Changing a minibinder against a DUF2188 domain-containing protein

The target was a bacterial DUF2188 domain-containing protein.

Target sequence: MVSDAVELFVLRNGDRWTVMSDGIVRGRFDYKIDAEEAAIRMAKGARAKGRPSGVMSPDGGSQMRQVWPN

Starting binder sequence: SNEELLKSADEKIELMKKQIKEIKSPKDRKILEGVLALFQGVRKFAEETVKKGKTPENQKTVADAGELLGQLFFIFQKLFKKMMAQ

Folding the sequences together gives this model.
Amino acid sequence: MVSDAVELFVLRNGDRWTVMSDGIVRGRFDYKIDAEEAAIRMAKGARAKGRPSGVMSPDGGSQMRQVWPN
Amino acid sequence: SNEELLKSADEKIELMKKQIKEIKSPKDRKILEGVLALFQGVRKFAEETVKKGKTPENQKTVADAGELLGQLFFIFQKLFKKMMAQ
């Protein structure tokens, strides 16, 4: 089991969007797509350094889904 | 209600504090403490907004904060379960 995997979360915060990983806010964005793109870049960066990673984002309801890898 | 939201958040904070004490890894504990700190900050912001008065704008802000609290609690539980399975 990979113990050092990182999951990036896109969170809706009012009218803004936040990216979080490892309990730390990584960025704030005006638009969901910008937050998702930034999270995907961070996840790809983590994989380049040998850490498995993925991105979770809300899908319009109360559920979160994996948006990368897709 | 606003009161139910704040009471529920307080109960979750106490649960998360107890769960953190079960984590042996200092790195994992720090991650969960980060998520808890964000949760507590959002709860404080929600409470301050409730005190400003019950306007439509304030109620939307409180509802948005409640949604964020739910997301943070979900994330906390997902991470905690994974850490305890190691």

All structures and binding effects described here were predicted by computation, and none was measured.

The first trial changed Leu68 to Ile in the binder's third helix, where the leucine had packed against the target's Leu11 and Asn13. Predicted affinity decreased sharply, and the starting sequence remained the working design. The variant had no reliable bound pose. Isoleucine matches leucine in size but branches next to the backbone, at the beta carbon, so its shape may have suited this site poorly.

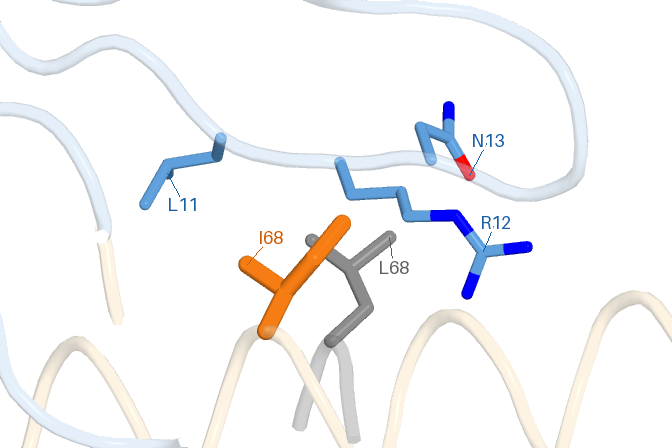
Leu68 to Ile, with the old side chain in gray, the new one in orange and target residues Leu11, Arg12 and Asn13 in blue. Throughout, dashed lines are the polar contacts of just the one model drawn; the text follows the consensus of the predictions, so the two can differ.

The second trial changed Ile31 to Arg in the binder's second helix. The isoleucine had rested on Asp22 in a target loop. The modelled interface deteriorated greatly, and the change was dropped. Although arginine can pair with aspartate, the binder could no longer be placed with confidence. The long, charged side chain may have been hard to accommodate.

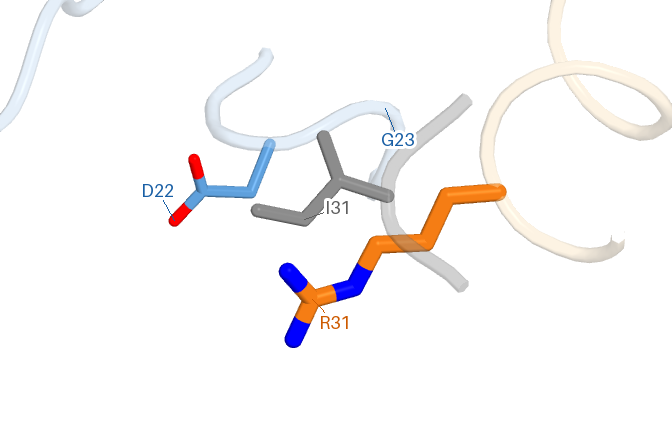
Ile31 to Arg, beside target residues Asp22 and Gly23.

The third trial changed Leu72 to Ile, at a third-helix position touching the target's Met20. A large decrease in predicted affinity followed, so leucine stayed. No dependable complex emerged. Beta branching is less favorable in a helix and might have disturbed the local packing.

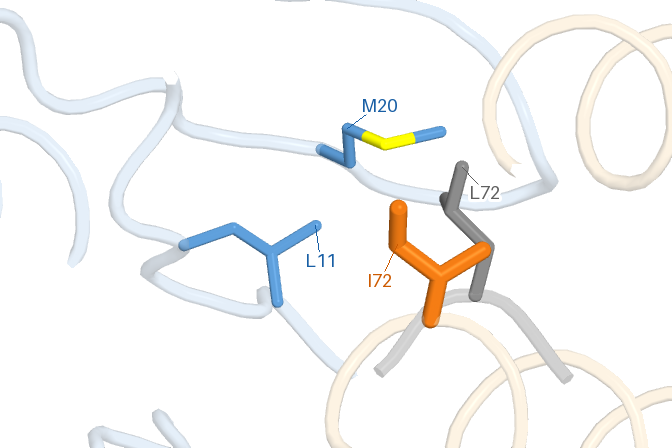
Leu72 to Ile, with target residues Leu11 and Met20.

The fourth trial changed Gln71 to Asp. From the third helix, the glutamine had packed on the target's Leu11 and hydrogen-bonded to the backbone of its Arg12. Predicted affinity decreased steeply, and the change was discarded. The binding pose became uncertain. Aspartate is shorter and lacks glutamine's hydrogen-bond donor, so it probably could not engage that strand in the same way.

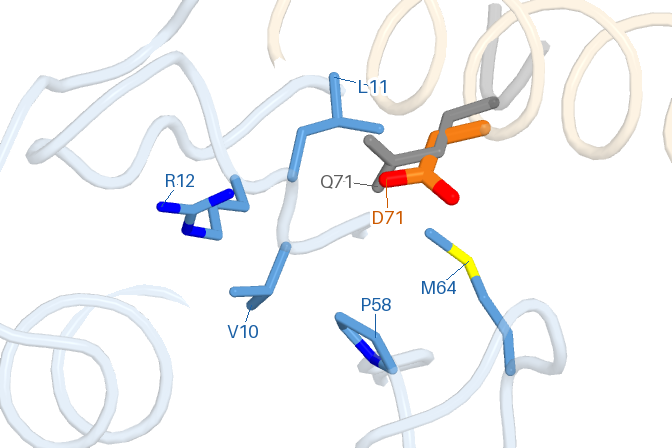
Gln71 to Asp, with target residues including Leu11, Arg12 and Met64.

The fifth trial changed Val42 to Thr in the second helix, where the valine had made no lasting contact with the target. The modelled interface improved greatly, and Thr42 entered the working design. Threonine made no lasting contact either, so the contacts did not explain the gain. Exchanging a methyl group for a hydroxyl might have altered how the binder's helices settled together.

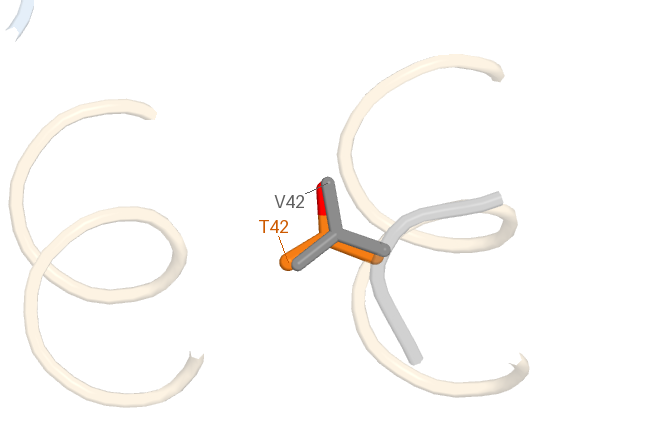
Val42 to Thr, with no target residue near enough to be drawn.

The sixth trial changed Lys82 to Arg near the end of the third helix. The lysine had only grazed the target's Ala5 and Glu7. Predicted affinity was essentially unchanged, and lysine was retained. Arginine did form a salt bridge with Glu7, but such pairs compete with water, which may have left little net benefit.

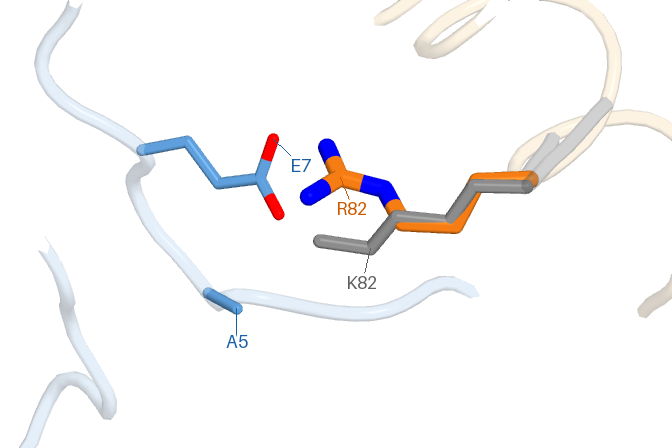
Lys82 to Arg, near target residues Ala5 and Glu7.

The seventh trial changed Gln71 to Val. In the working design, the glutamine lay against the target's Leu11 and Arg12 and still bonded to the Arg12 backbone. The modelled interface deteriorated severely, so Gln71 stayed. Valine touched the target's Ser62 instead. The binder's Asp64 gained a salt bridge with Arg12, but its Ile75 lost contact with the target's Leu11 and Met64, and its Lys78 with the target's Phe9. Together with the aspartate result, this suggested that glutamine's reach and hydrogen bond helped position the helix.

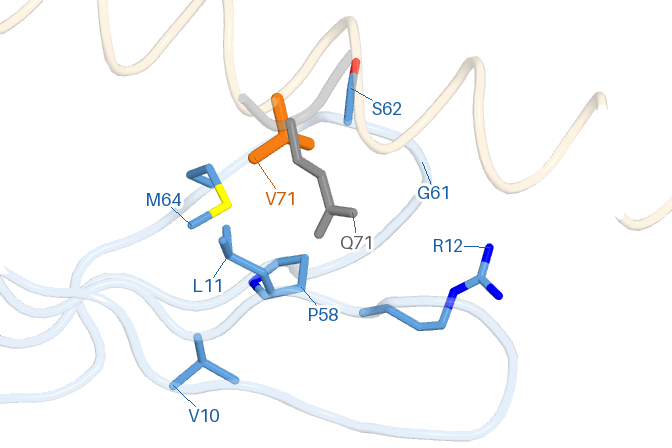
Gln71 to Val, with target residues including Leu11, Arg12 and Ser62.

The eighth trial changed Lys60 to Leu, early in the third helix, where the lysine had formed a salt bridge with the target's Asp15. Predicted affinity decreased by a wide margin, and the change was set aside. No convincing pose was found. Leucine cannot pair with an acidic residue, so this end of the helix may have lost an anchor.

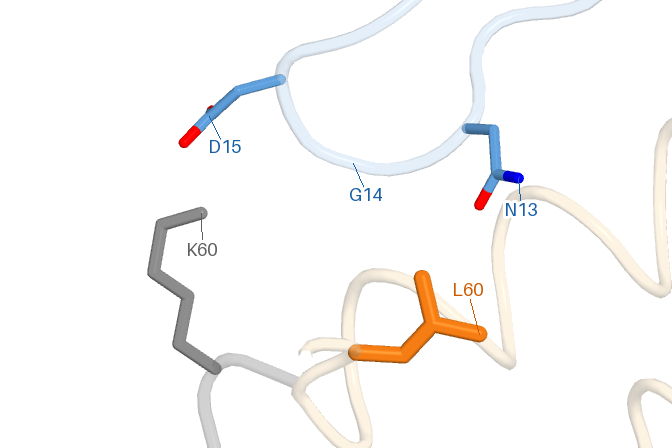
Lys60 to Leu, laid onto the earlier design's pose, with target residues Asn13, Gly14 and Asp15.

The ninth trial changed Leu68 to Trp, again replacing the side chain that sat on the target's Leu11 and Asn13. The result was a large deterioration of the modelled interface, and leucine was kept. The variant's placement was unreliable, perhaps because the rigid indole ring was too bulky for the space between helix and target.

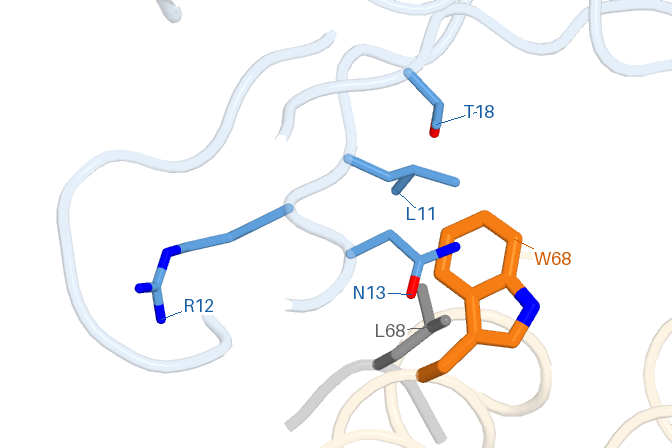
Leu68 to Trp, with target residues Leu11, Arg12, Asn13 and Thr18.

The tenth trial changed Lys78 to Phe in the third helix. The lysine had made a salt bridge with the target's Glu7 and leaned on its Phe9 and Met56. Predicted affinity increased, and Phe78 joined Thr42 in the working design. The ring packed against the same residues, while the binder's Leu72 gained contact with the target's Leu11. An aromatic ring probably matched Phe9 and Met56 well enough to outweigh the lost charge pair.

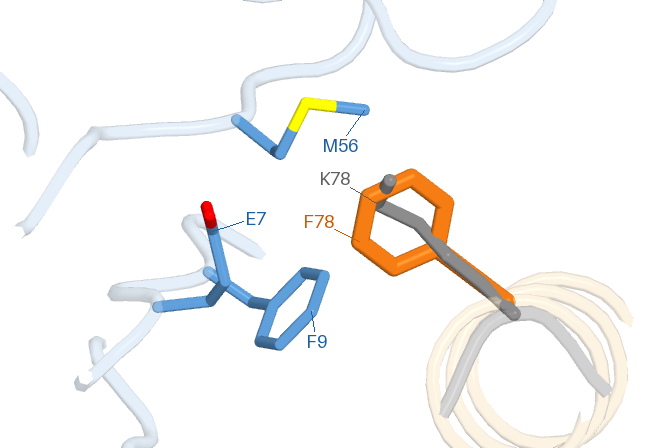
Lys78 to Phe, with target residues Glu7, Phe9 and Met56.

The eleventh trial changed Ile31 to Asn, opposite the target's Asp22, which the isoleucine had touched. Predicted affinity held about level, so Ile31 remained. Asparagine kept that contact and added a hydrogen bond to the backbone of the target's Gly23, while the binder's Gln86 lost touch with the target's Met1. The site seemed to tolerate a compact polar residue, though the new bond may only have replaced one to water.

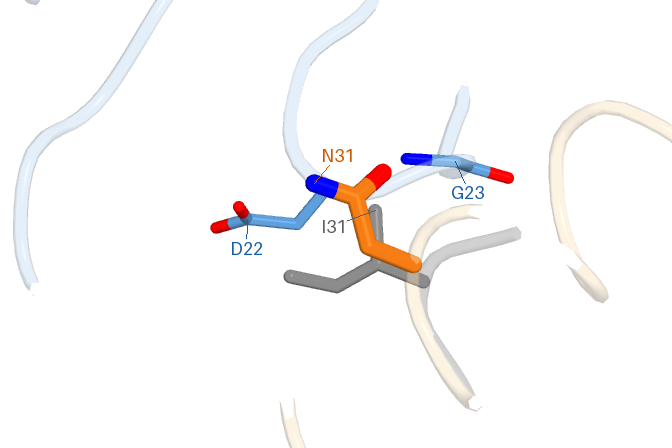
Ile31 to Asn, beside target residues Asp22 and Gly23.

The twelfth trial changed Leu68 to Met, with the leucine still lying against the target's Leu11 and Asn13. The modelled interface neither improved nor deteriorated appreciably, and the change was not adopted. Methionine preserved those contacts, and the binder's Glu67 came to rest on the target's Arg12. A flexible, unbranched chain could probably follow leucine's shape more closely than isoleucine or tryptophan, although those had been tried in earlier working designs.

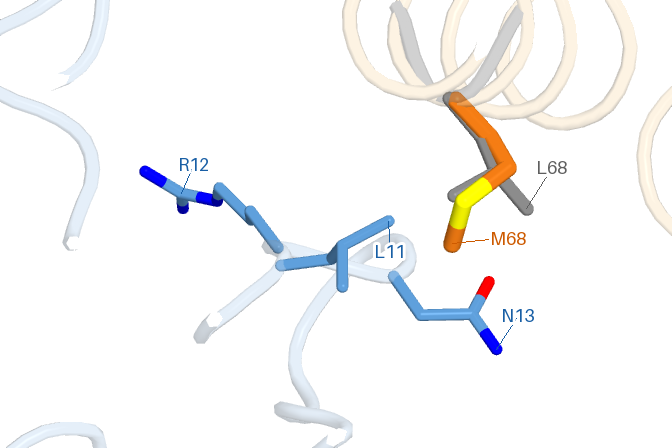
Leu68 to Met, with target residues Leu11, Arg12 and Asn13.

The thirteenth trial changed Ile75 to Ala. This third-helix isoleucine had reached a hydrophobic patch formed by the target's Phe9, Leu11, Met20 and Met64. The modelled interface improved, and Ala75 was carried forward. Alanine touched only Phe9. The binder's Gln71 also lost contact with Met64, and its Leu72 with Leu11 and Met20, so the contacts alone did not account for the gain. Alanine favors helices, and its small size may have let the binder sit with less strain.

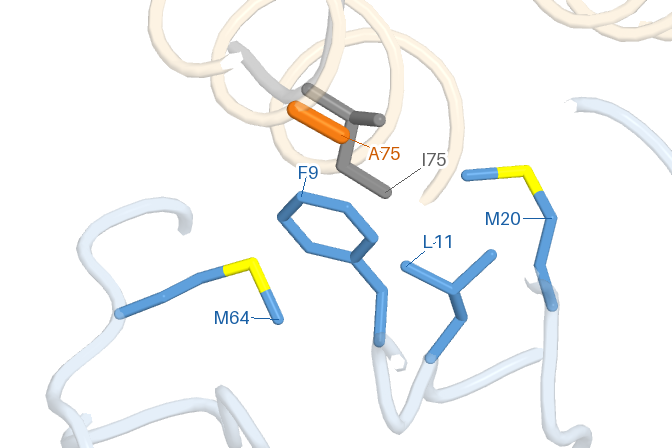
Ile75 to Ala, with target residues Phe9, Leu11, Met20 and Met64.

The fourteenth trial repeated Ile31 to Asn, now with Ala75 present and the isoleucine still against the target's Asp22. Predicted affinity hardly moved, and the working design kept isoleucine. Asparagine again touched Asp22 and bonded to the target's Gly23 backbone, and the binder's Leu72 regained the target's Met20. These additions apparently brought little net benefit.

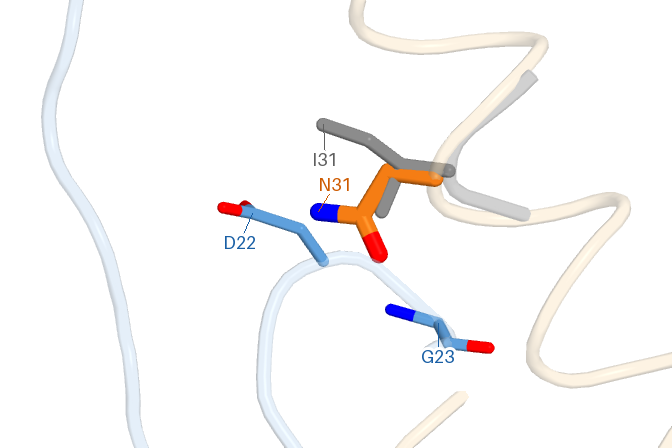
Ile31 to Asn, shown with target residues Asp22 and Gly23.

The fifteenth trial changed Gln86 to Leu at the binder's C terminus, where the glutamine had touched and hydrogen-bonded to the target's Ser3. The modelled interface was about as good as before, so glutamine stayed. Leucine lay against Ser3 without the bond, and the binder's Lys27 gained a salt bridge with the target's Asp4. Chain ends are often mobile, which may have made this position forgiving.

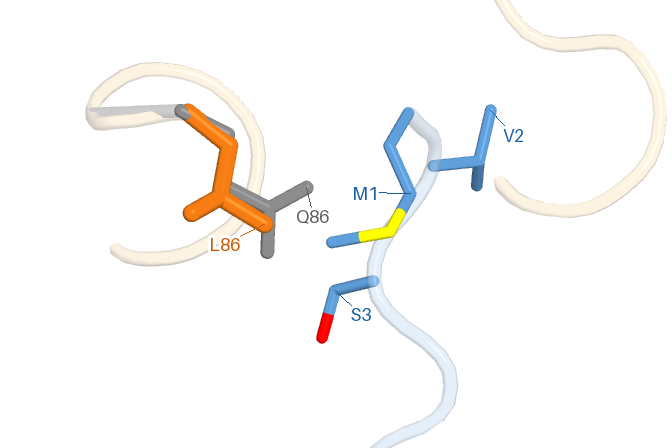
Gln86 to Leu, near target residues Met1, Val2 and Ser3.

The sixteenth trial changed Asp28 to Asn in the second helix, at a position with no persistent target contact. Predicted affinity stayed much the same, and the change was left out. Asparagine found no stable partner either, suggesting that the negative charge here mattered little.

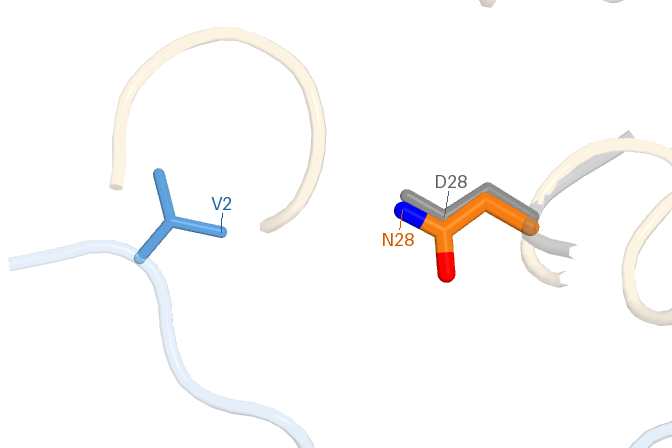
Asp28 to Asn, near target residue Val2.

The best design overall combined Val42 to Thr, Lys78 to Phe and Ile75 to Ala. Its predicted affinity had increased greatly over the start, and its interface was modelled with confidence.

Final binder sequence: SNEELLKSADEKIELMKKQIKEIKSPKDRKILEGVLALFQGTRKFAEETVKKGKTPENQKTVADAGELLGQLFFAFQFLFKKMMAQ

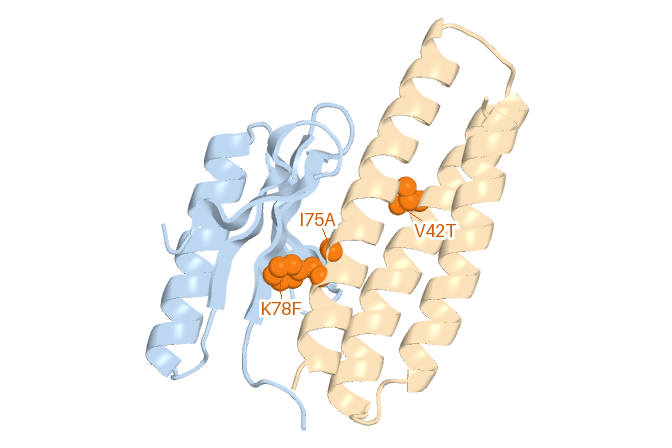
The final complex, with the target in pale blue, the binder in pale orange and the side chains that differ from the start as orange spheres.

The predictions favored a binder whose third helix lay along the target's hydrophobic strands. At binder position 78 they preferred an aromatic ring against the target's Phe9 and Met56, and at 75 a small side chain over Phe9. Position 68 suited leucine or methionine, and 72 preferred leucine to isoleucine. The likely polar anchors were Gln71, bonded to the target's Arg12 backbone, and Lys60, paired with the target's Asp15. Threonine was strongly favored over valine at 42, despite having no steady target contact. The binder's Val35, Leu38, Phe74 and Leu79 added hydrophobic packing in the final model but were never varied.

The changes to avoid, by these predictions, were isoleucine at 68 or 72, a bulky ring at 68, the shorter aspartate or valine at 71, leucine in place of the charge at 60, and arginine at 31, where a compact side chain sufficed. Extra polar contacts from positions 31 and 82 brought no clear increase in predicted affinity, which appeared to depend more on side-chain shape at the hydrophobic patch and on keeping the polar anchors.